# Substitutions in a minibinder against a Halobacteriaceae PIN domain protein

The starting design is a 65-residue minibinder with three helices, and it has no reliably predicted position on its target, a PIN domain-containing protein from Halobacteriaceae. All structures and binding outcomes described here are computed, not measured.

Target sequence: MVRAVVDANVLFADRSRRDAFHDRASESMDAVDQGDLPLVHVLSQNLMEALASIQKNTTWGRAVETFQYLEDSKNIELVHPTESDQADGQVIFIRERNLELADAVTAAYMNRVGIEYVYSFDDDFDRFDTITRLSTADNPYA

Starting binder sequence: MKKKKRPWSEKQYKLVNQASSPFLQEEAIEYFEENFGEAKKSKIKLPPPSKKSELFRKMLKRRRR

Predicted complex (target, then binder):
Amino acid sequence: MVRAVVDANVLFADRSRRDAFHDRASESMDAVDQGDLPLVHVLSQNLMEALASIQKNTTWGRAVETFQYLEDSKNIELVHPTESDQADGQVIFIRERNLELADAVTAAYMNRVGIEYVYSFDDDFDRFDTITRLSTADNPYA
Amino acid sequence: MKKKKRPWSEKQYKLVNQASSPFLQEEAIEYFEENFGEAKKSKIKLPPPSKKSELFRKMLKRRRR
């Protein structure tokens, strides 16, 4: 089974027409819906970040619609880091200057479950030799 | 050593002891000793050997250049 992670900024940009990355995010999420990309994992911290940003920049109702979309999609799996992922993420965070804790936990999760690819517009993941960041709707397994 | 020396908190020992690999455990110990004070060695548990140690080492190596 081929899998990838989707970062919060892709989820947010998909729902924000004025975001500079909106067109690319929408193309990626459309490809997920069509079954053209790997099954995507959304970590709980990225879900929380994306929905909070959508709510703040649009409406609560739009955030609820986004949550329902993510929950209902058969090509999207909402997942939680373990306590061990959180601990590993915290160690990465304290050793990696300017990395956000949520990204460190994401990296620890990806390493534990063996996922190489993340869809993200943020270059912070580029520091990890075990992670390949995708900023377009490319399927790395095709 | 520019930081105040303090005894480690129980949460710091918990973080170190939850590390999934010897490499990450050592990274956490090193950070806390640099910033807070020497660990009580009797409160640190060895994690099981893990293939993750090599992956995390690769994961962080490039940054250290």
């Amino acid at each position: 089974m081929v899998r990838a992670v989707v970062d919060a900024n892709v989820l947010f940009a998909d729902r924000s027409r004025r975001d500079a990355f909106h067109d690319r995010a929408s193309e990626s999420m459309d490809a997920v819906d069509q079954g053209d990309l790997p099954l995507v994992h959304v970590l709980s911290q990225n879900l929380m970040e994306a929905l909070a940003s959508i709510q703040k920049n649009t409406t609560w109702g739009r955030a609820v619609e986004t949550f329902q979309y993510l929950e209902d999609s058969k090509n999207i799996e909402l997942v939680h880091p373990t306590e061990s992922d959180q601990a590993d993420g915290q160690v990465i965070f304290i050793r990696e200057r300017n990395l956000e804790l949520a990204d460190a936990v994401t990296a620890a999760y990806m390493n534990r479950v063996g996922i190489e690819y993340v869809y993200s517009f943020d270059d912070d993941f580029d520091r990890f030799d075990t992670i390949t960041r995708l900023s377009t709707a490319d399927n790395p397994y095709a | 050593m520019k930081k105040k020396k303090r005894p480690w908190s129980e949460k710091q020992y918990k973080l170190v002891n939850q590390a999934s690999s010897p490499f990450l455990q050592e990274e956490a110990i090193e950070y806390f000793e640099e910033n807070f004070g020497e660990a009580k060695k009797s409160k640190i548990k060895l994690p099981p050997p893990s293939k993750k140690s090599e992956l995390f080492r690769k994961m962080l190596k490039r940054r250290r250049r």

Each design is made from the running best, initially the starting design, and compared with it. Substitutions are always in the binder.

## 1. L15Y+E34R

L15Y+E34R reduces predicted binding. The substitutions put a larger aromatic side chain in helix 1 and reverse a charge in helix 2. Neither this design nor the start can be placed reliably on the target, so contacts offer no explanation.

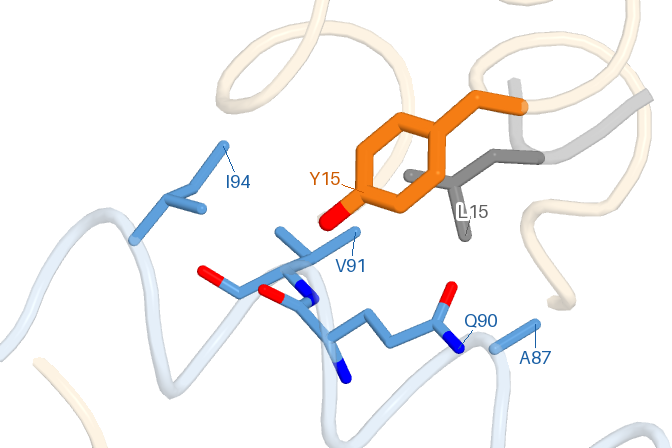
L15Y with target A87, Q90, V91 and I94; in the close-ups, the old side chain is gray, the new one orange and target residues blue. Each close-up shows one of several predicted models, with close polar atoms joined by dashes; only those that persist from model to model count as bonds in the text.

## 2. K52Q+L55Q

With K52Q+L55Q, both in helix 3, predicted binding is improved, and this design becomes the running best. The binder now takes a defined position, with Q52 against target R112 and Q55 against target N111. Removing a positive charge beside an arginine may relieve repulsion, and glutamine may suit the polar asparagine better than leucine does. Either substitution could be responsible.

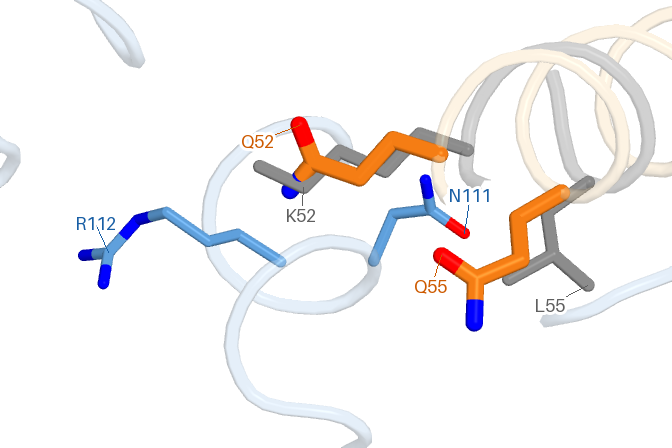
K52Q+L55Q with target N111 and R112.

## 3. Q18L+A19I

Q18L+A19I is predicted to be helpful and is carried forward. Before, Q18 at the end of helix 1 and A19 in the following loop only graze the target. Now L18 rests on target E83 and makes a backbone hydrogen bond to S84, while I19 covers target A87 and V91.

Elsewhere, binder L60 gains contact with target R95, L15 loses its packing on target Q90 and V91, and A28 eases off V91. The gain plausibly comes from covering nonpolar surface on the target helix, though the two substitutions are not tested separately.

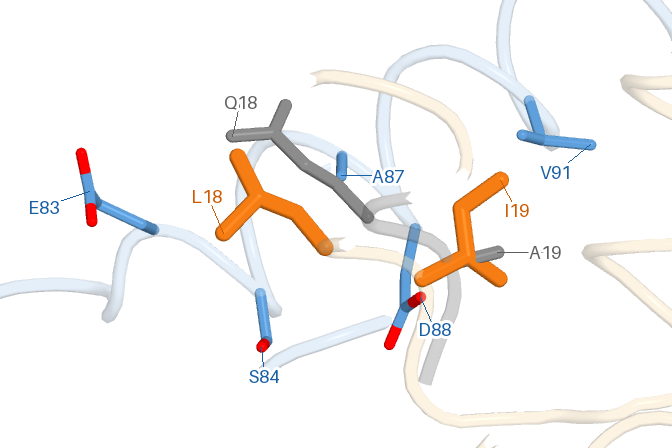
Q18L+A19I with target E83, S84, A87, D88 and V91.

## 4. L24A+M59L

L24A+M59L greatly reduces predicted binding. In the running best, L24 of helix 2 lies against target D88 and V91, and M59 of helix 3 nestles among target A107, N111, F128 and T130. The new design has no dependable placement. Alanine removes most of the leucine's packing surface, and a branched leucine may not fit where the flexible methionine does.

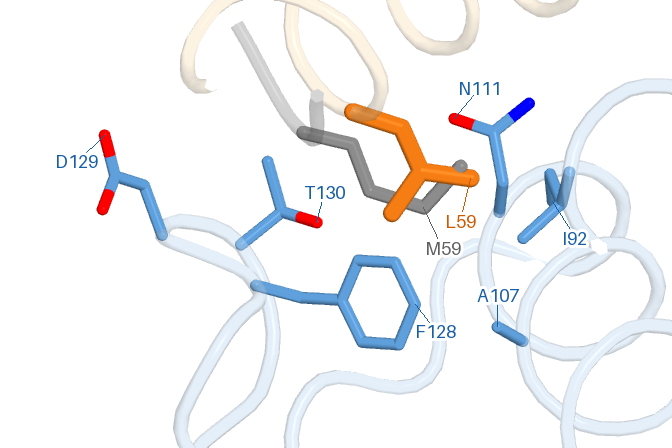
M59L with target I92, A107, N111, F128, D129 and T130.

## 5. E27S

On its own, E27S in helix 2 is predicted to be harmful. Binder E27 forms a salt bridge with target R95, whereas serine makes only a hydrogen bond to it. This suggests that the negative charge contributes something a short, neutral partner cannot supply.

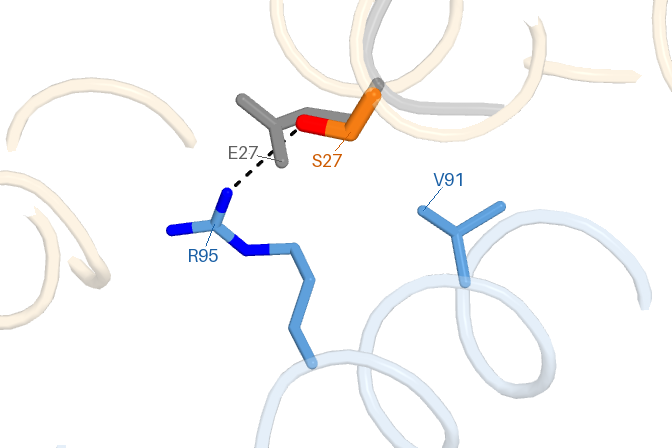
E27S with target V91 and R95.

## 6. I19F

With I19F, predicted binding is sharply reduced. Binder I19 sits on target A87 and V91, but with phenylalanine in this loop position the binder has no clear docking arrangement. Both side chains are hydrophobic, so the likely problem is shape: the ring may be too large to lie against the target helix.

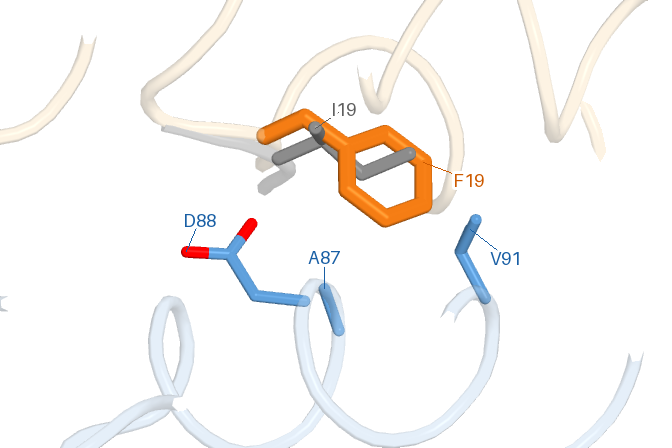
I19F with target A87, D88 and V91.

## 7. Q55Y+F56L

The helix 3 pair Q55Y+F56L is predicted to be very harmful. Binder Q55 only brushes target N111 and T130, while F56 fits among target D88, I92, A108 and N111. After the substitutions, the binder's position is uncertain. Leucine may underfill the space the ring occupies, although the bulky tyrosine could also interfere.

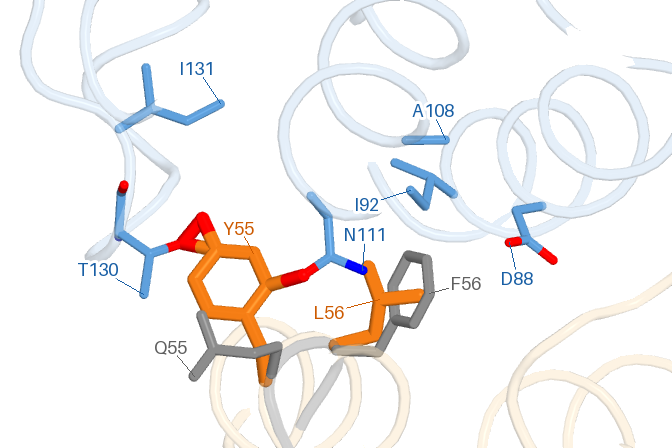
Q55Y+F56L with target D88, I92, A108, N111, T130 and I131.

## 8. S20Y+Q52L

S20Y+Q52L leaves predicted binding much reduced. Binder loop residue S20 hydrogen-bonds to target D88 through both backbone and side chain, and Q52 leans on target R112. The substituted binder cannot be placed with confidence. Tyrosine probably cannot reproduce serine's close hydrogen-bond geometry, and leucine may be a poorer neighbour for the arginine.

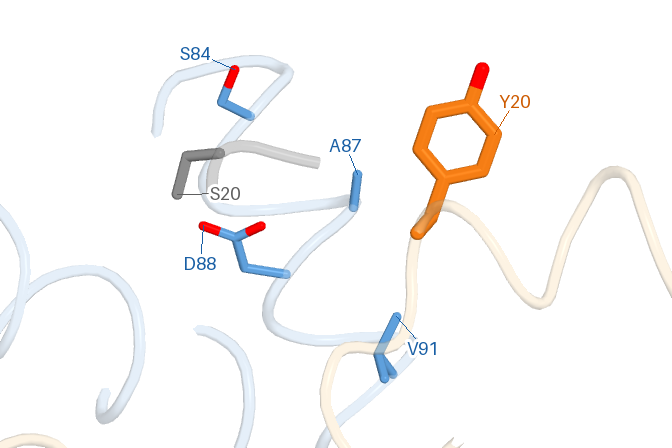
S20Y, laid onto the earlier design's pose, with target S84, A87, D88 and V91.

## 9. K61R

With K61R, predicted binding is essentially unchanged, and the substitution is not kept. Binder K61, in the loop after helix 3, has only glancing contact with target R95, D126, R127 and D129, and arginine just skims D129. Keeping the same charge at a loosely engaged position seems to matter little.

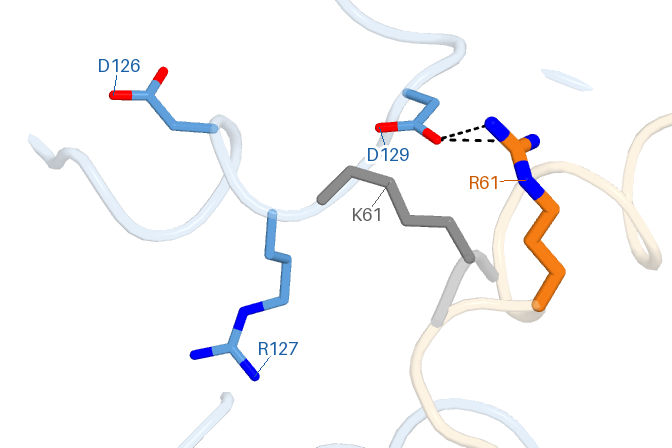
K61R with target D126, R127 and D129.

## 10. R65K

R65K is predicted to be harmless but brings no clear gain, so the running best stays. Neither side chain holds a lasting target contact from the binder's C terminus. Binder R63 comes to rest on target R95, with no evident benefit.

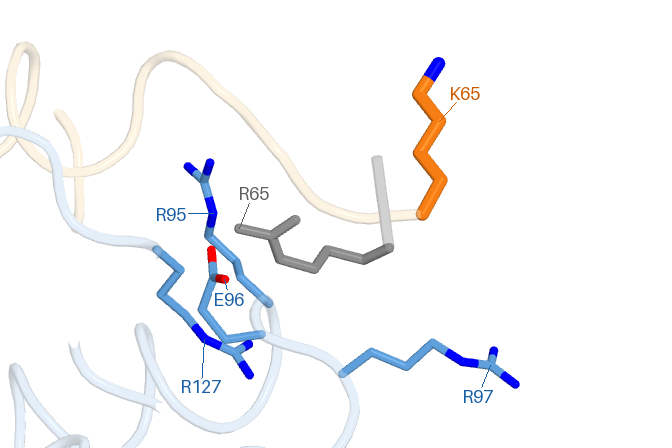
R65K with target R95, E96, R97 and R127.

## 11. L18F+R65Q

L18F+R65Q strongly reduces predicted binding. Binder L18 contacts target E83 and S84, R65 has no stable partner, and the new design loses its defined placement. An oversized ring at position 18 is the more obvious suspect, but an effect of removing the positive charge at 65 cannot be excluded.

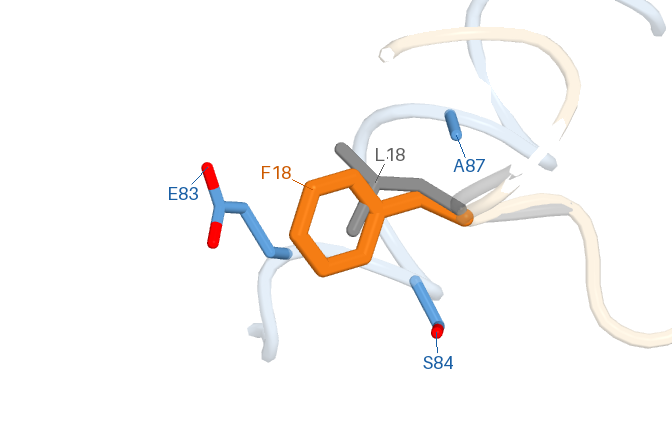
L18F with target E83, S84 and A87.

## 12. E27K+A28I

In helix 2, E27K+A28I is predicted to be harmful. Binder K27 still lies against target R95, but like charges now take the place of the salt bridge. I28 packs against target V91, which alanine hardly reaches. The charge reversal probably outweighs any benefit from that packing, in line with E27S.

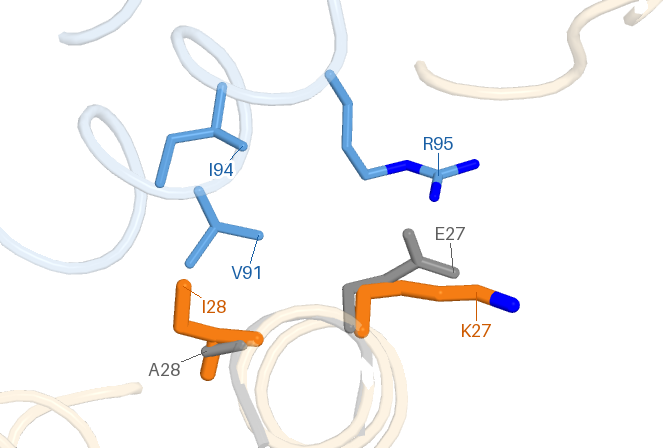
E27K+A28I with target V91, I94 and R95.

## 13. S42A+P47K

S42A+P47K improves predicted binding and joins the running best. Both positions lie in the loop between helices 2 and 3, without persistent target contact before or after. The one difference at the interface is that binder M59 loses its packing against target T130, so the contacts do not explain the gain.

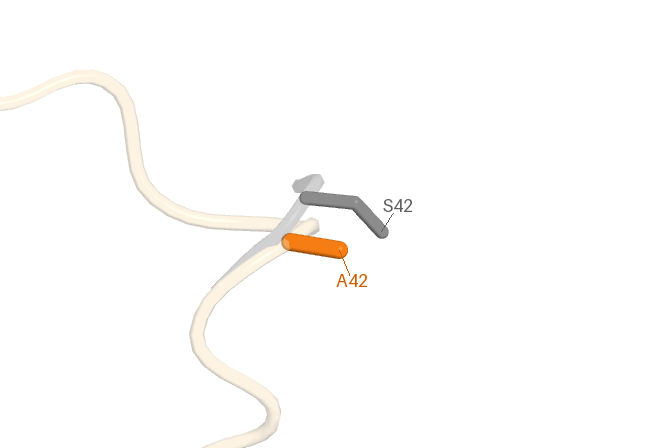
S42A, with no target residue near enough to be drawn.

## 14. K58Y+K61S

After K58Y+K61S, predicted binding is reduced. In helix 3, Y58 presses on target D129, where lysine only grazes D129 and T130. Binder S61 brushes D129, whereas K61 has no regular partner in the running best, and M59 regains target T130. The added contact does not pay off, perhaps because two positive charges are removed near an acidic residue.

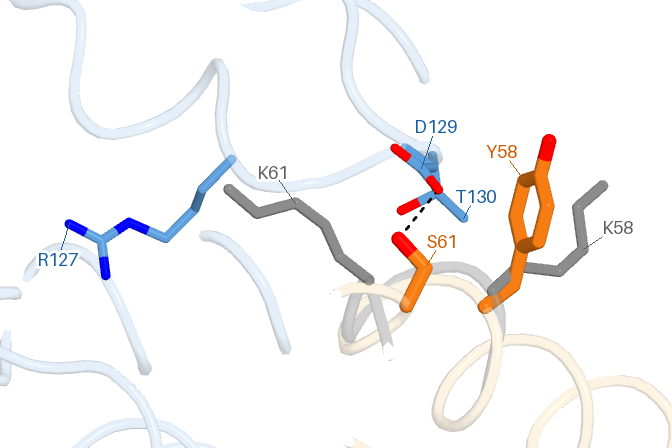
K58Y+K61S with target R127, D129 and T130.

## 15. Q52K+F56L

Q52K+F56L is predicted to be harmful. Binder K52 trades glutamine's packing on target R112 for hydrogen bonds to the backbone of N111 and R112. L56 keeps only target N111, losing the ring's contacts with D88, I92 and A108. Both designs containing F56L fare worse, which points to a need for the larger side chain, though neither isolates it.

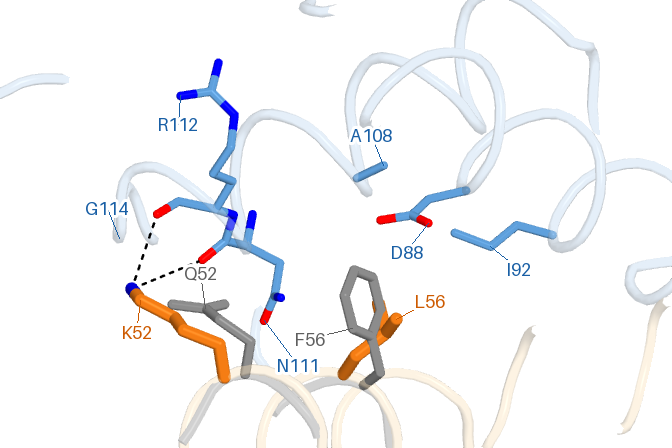
Q52K+F56L with target D88, I92, A108, N111, R112 and G114.

## 16. L24M

L24M reduces predicted binding. Methionine meets the same target residues as leucine, D88 and V91, while binder L60 loses its contact with target E96. The branched, less flexible leucine may seat helix 2 more precisely, but the local contacts do not distinguish the two.

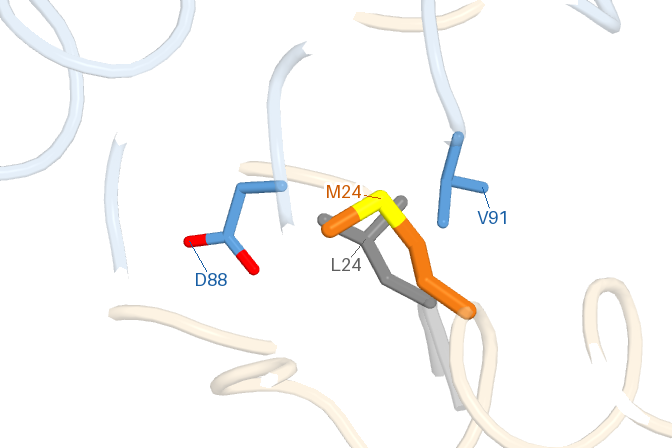
L24M with target D88 and V91.

## 17. S53D

S53D is predicted to be helpful, and this design becomes the running best. Neither serine nor aspartate at this helix 3 position engages the target consistently, so contacts give no reason. Aspartate often stabilizes the N-terminal end of a helix, and it might also offset some of the binder's abundant positive charge.

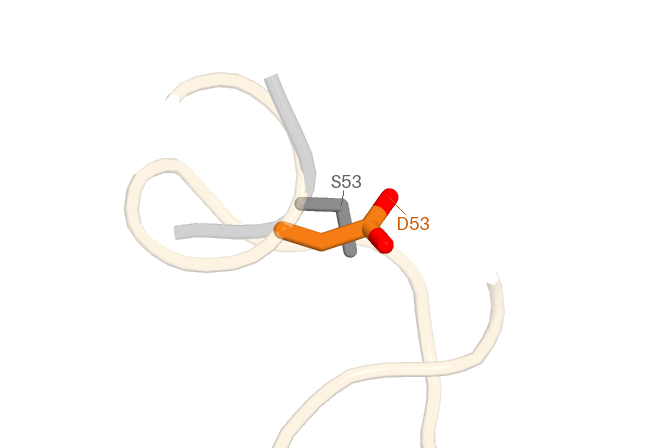
S53D, with no target residue close enough to show.

## 18. S21N+E27W

With S21N+E27W, predicted binding is greatly reduced. Binder loop position 21, previously free of stable contacts, now lightly touches target D88 and N111. W27 spreads over target V91, I94 and R95 but gives up the salt bridge.

Binder L24 gains target I92 and A28 gains V91, while in helix 3, Q52 loses target R112 and F56 loses D88 and A108. The bulky tryptophan may shift the binder, adding helix 2 contacts at the expense of helix 3, though S21N may contribute.

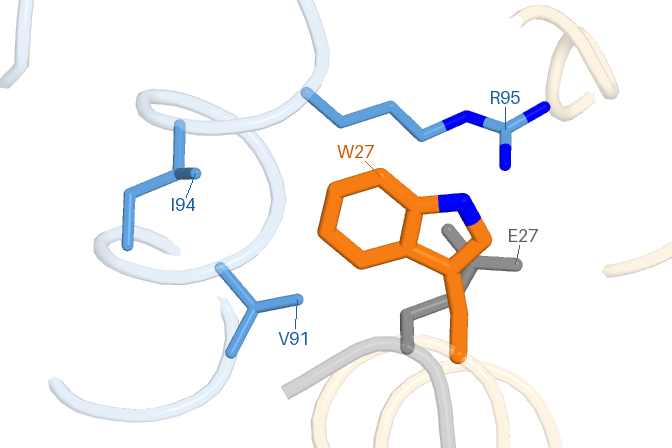
E27W with target V91, I94 and R95.

## The overall best design

Design 17 is the overall best, carrying Q18L+A19I+S42A+P47K+K52Q+S53D+L55Q. Its predicted binding is greatly improved over the start, and its interface is modelled with confidence.

Final binder sequence: MKKKKRPWSEKQYKLVNLISSPFLQEEAIEYFEENFGEAKKAKIKLKPPSKQDEQFRKMLKRRRR

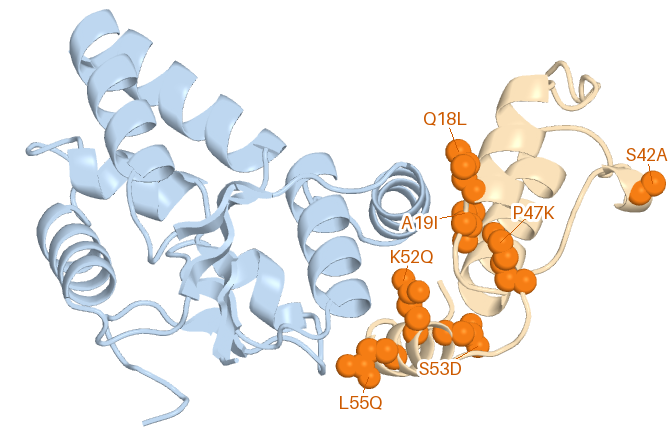
The whole final complex, with the target pale blue, the binder pale orange and side chains that differ from the start as orange spheres.

## What this target wants from a binder

Along the target helix running from E83 to R95, the predictions favor mostly medium-sized aliphatic side chains. Binder L15, L18, I19 and L24 together cover target E83, A87, D88 and V91, and binder Y31 rests on I94. Two polar contacts accompany this packing: a small hydrogen-bond donor, binder S20, for target D88, and an acid, binder E27, for target R95. Every design that replaces E27 has reduced predicted binding.

On the neighbouring surface, they favor an aromatic ring at binder position 56, against target D88, I92, A108 and N111, and a flexible hydrophobic chain at 59, among A107, N111, F128 and T130. Binder L60 covers target I92, R95, E96 and F128. Neutral, polar glutamines at 52 and 55 suit target N111 and R112. Lysines appear preferable at 58 and 61, and in the final model binder K61 forms a salt bridge with target D129. Binder A42, K47 and D53 are also favored, despite lacking lasting target contacts.

The predictions disfavor phenylalanine at binder position 19, methionine at 24 and loss of the acid at 27. With less certainty, since the evidence comes from paired substitutions, they also argue against aromatic rings at 18, 20 and 55, smaller side chains at 24 and 56, and leucine at 59.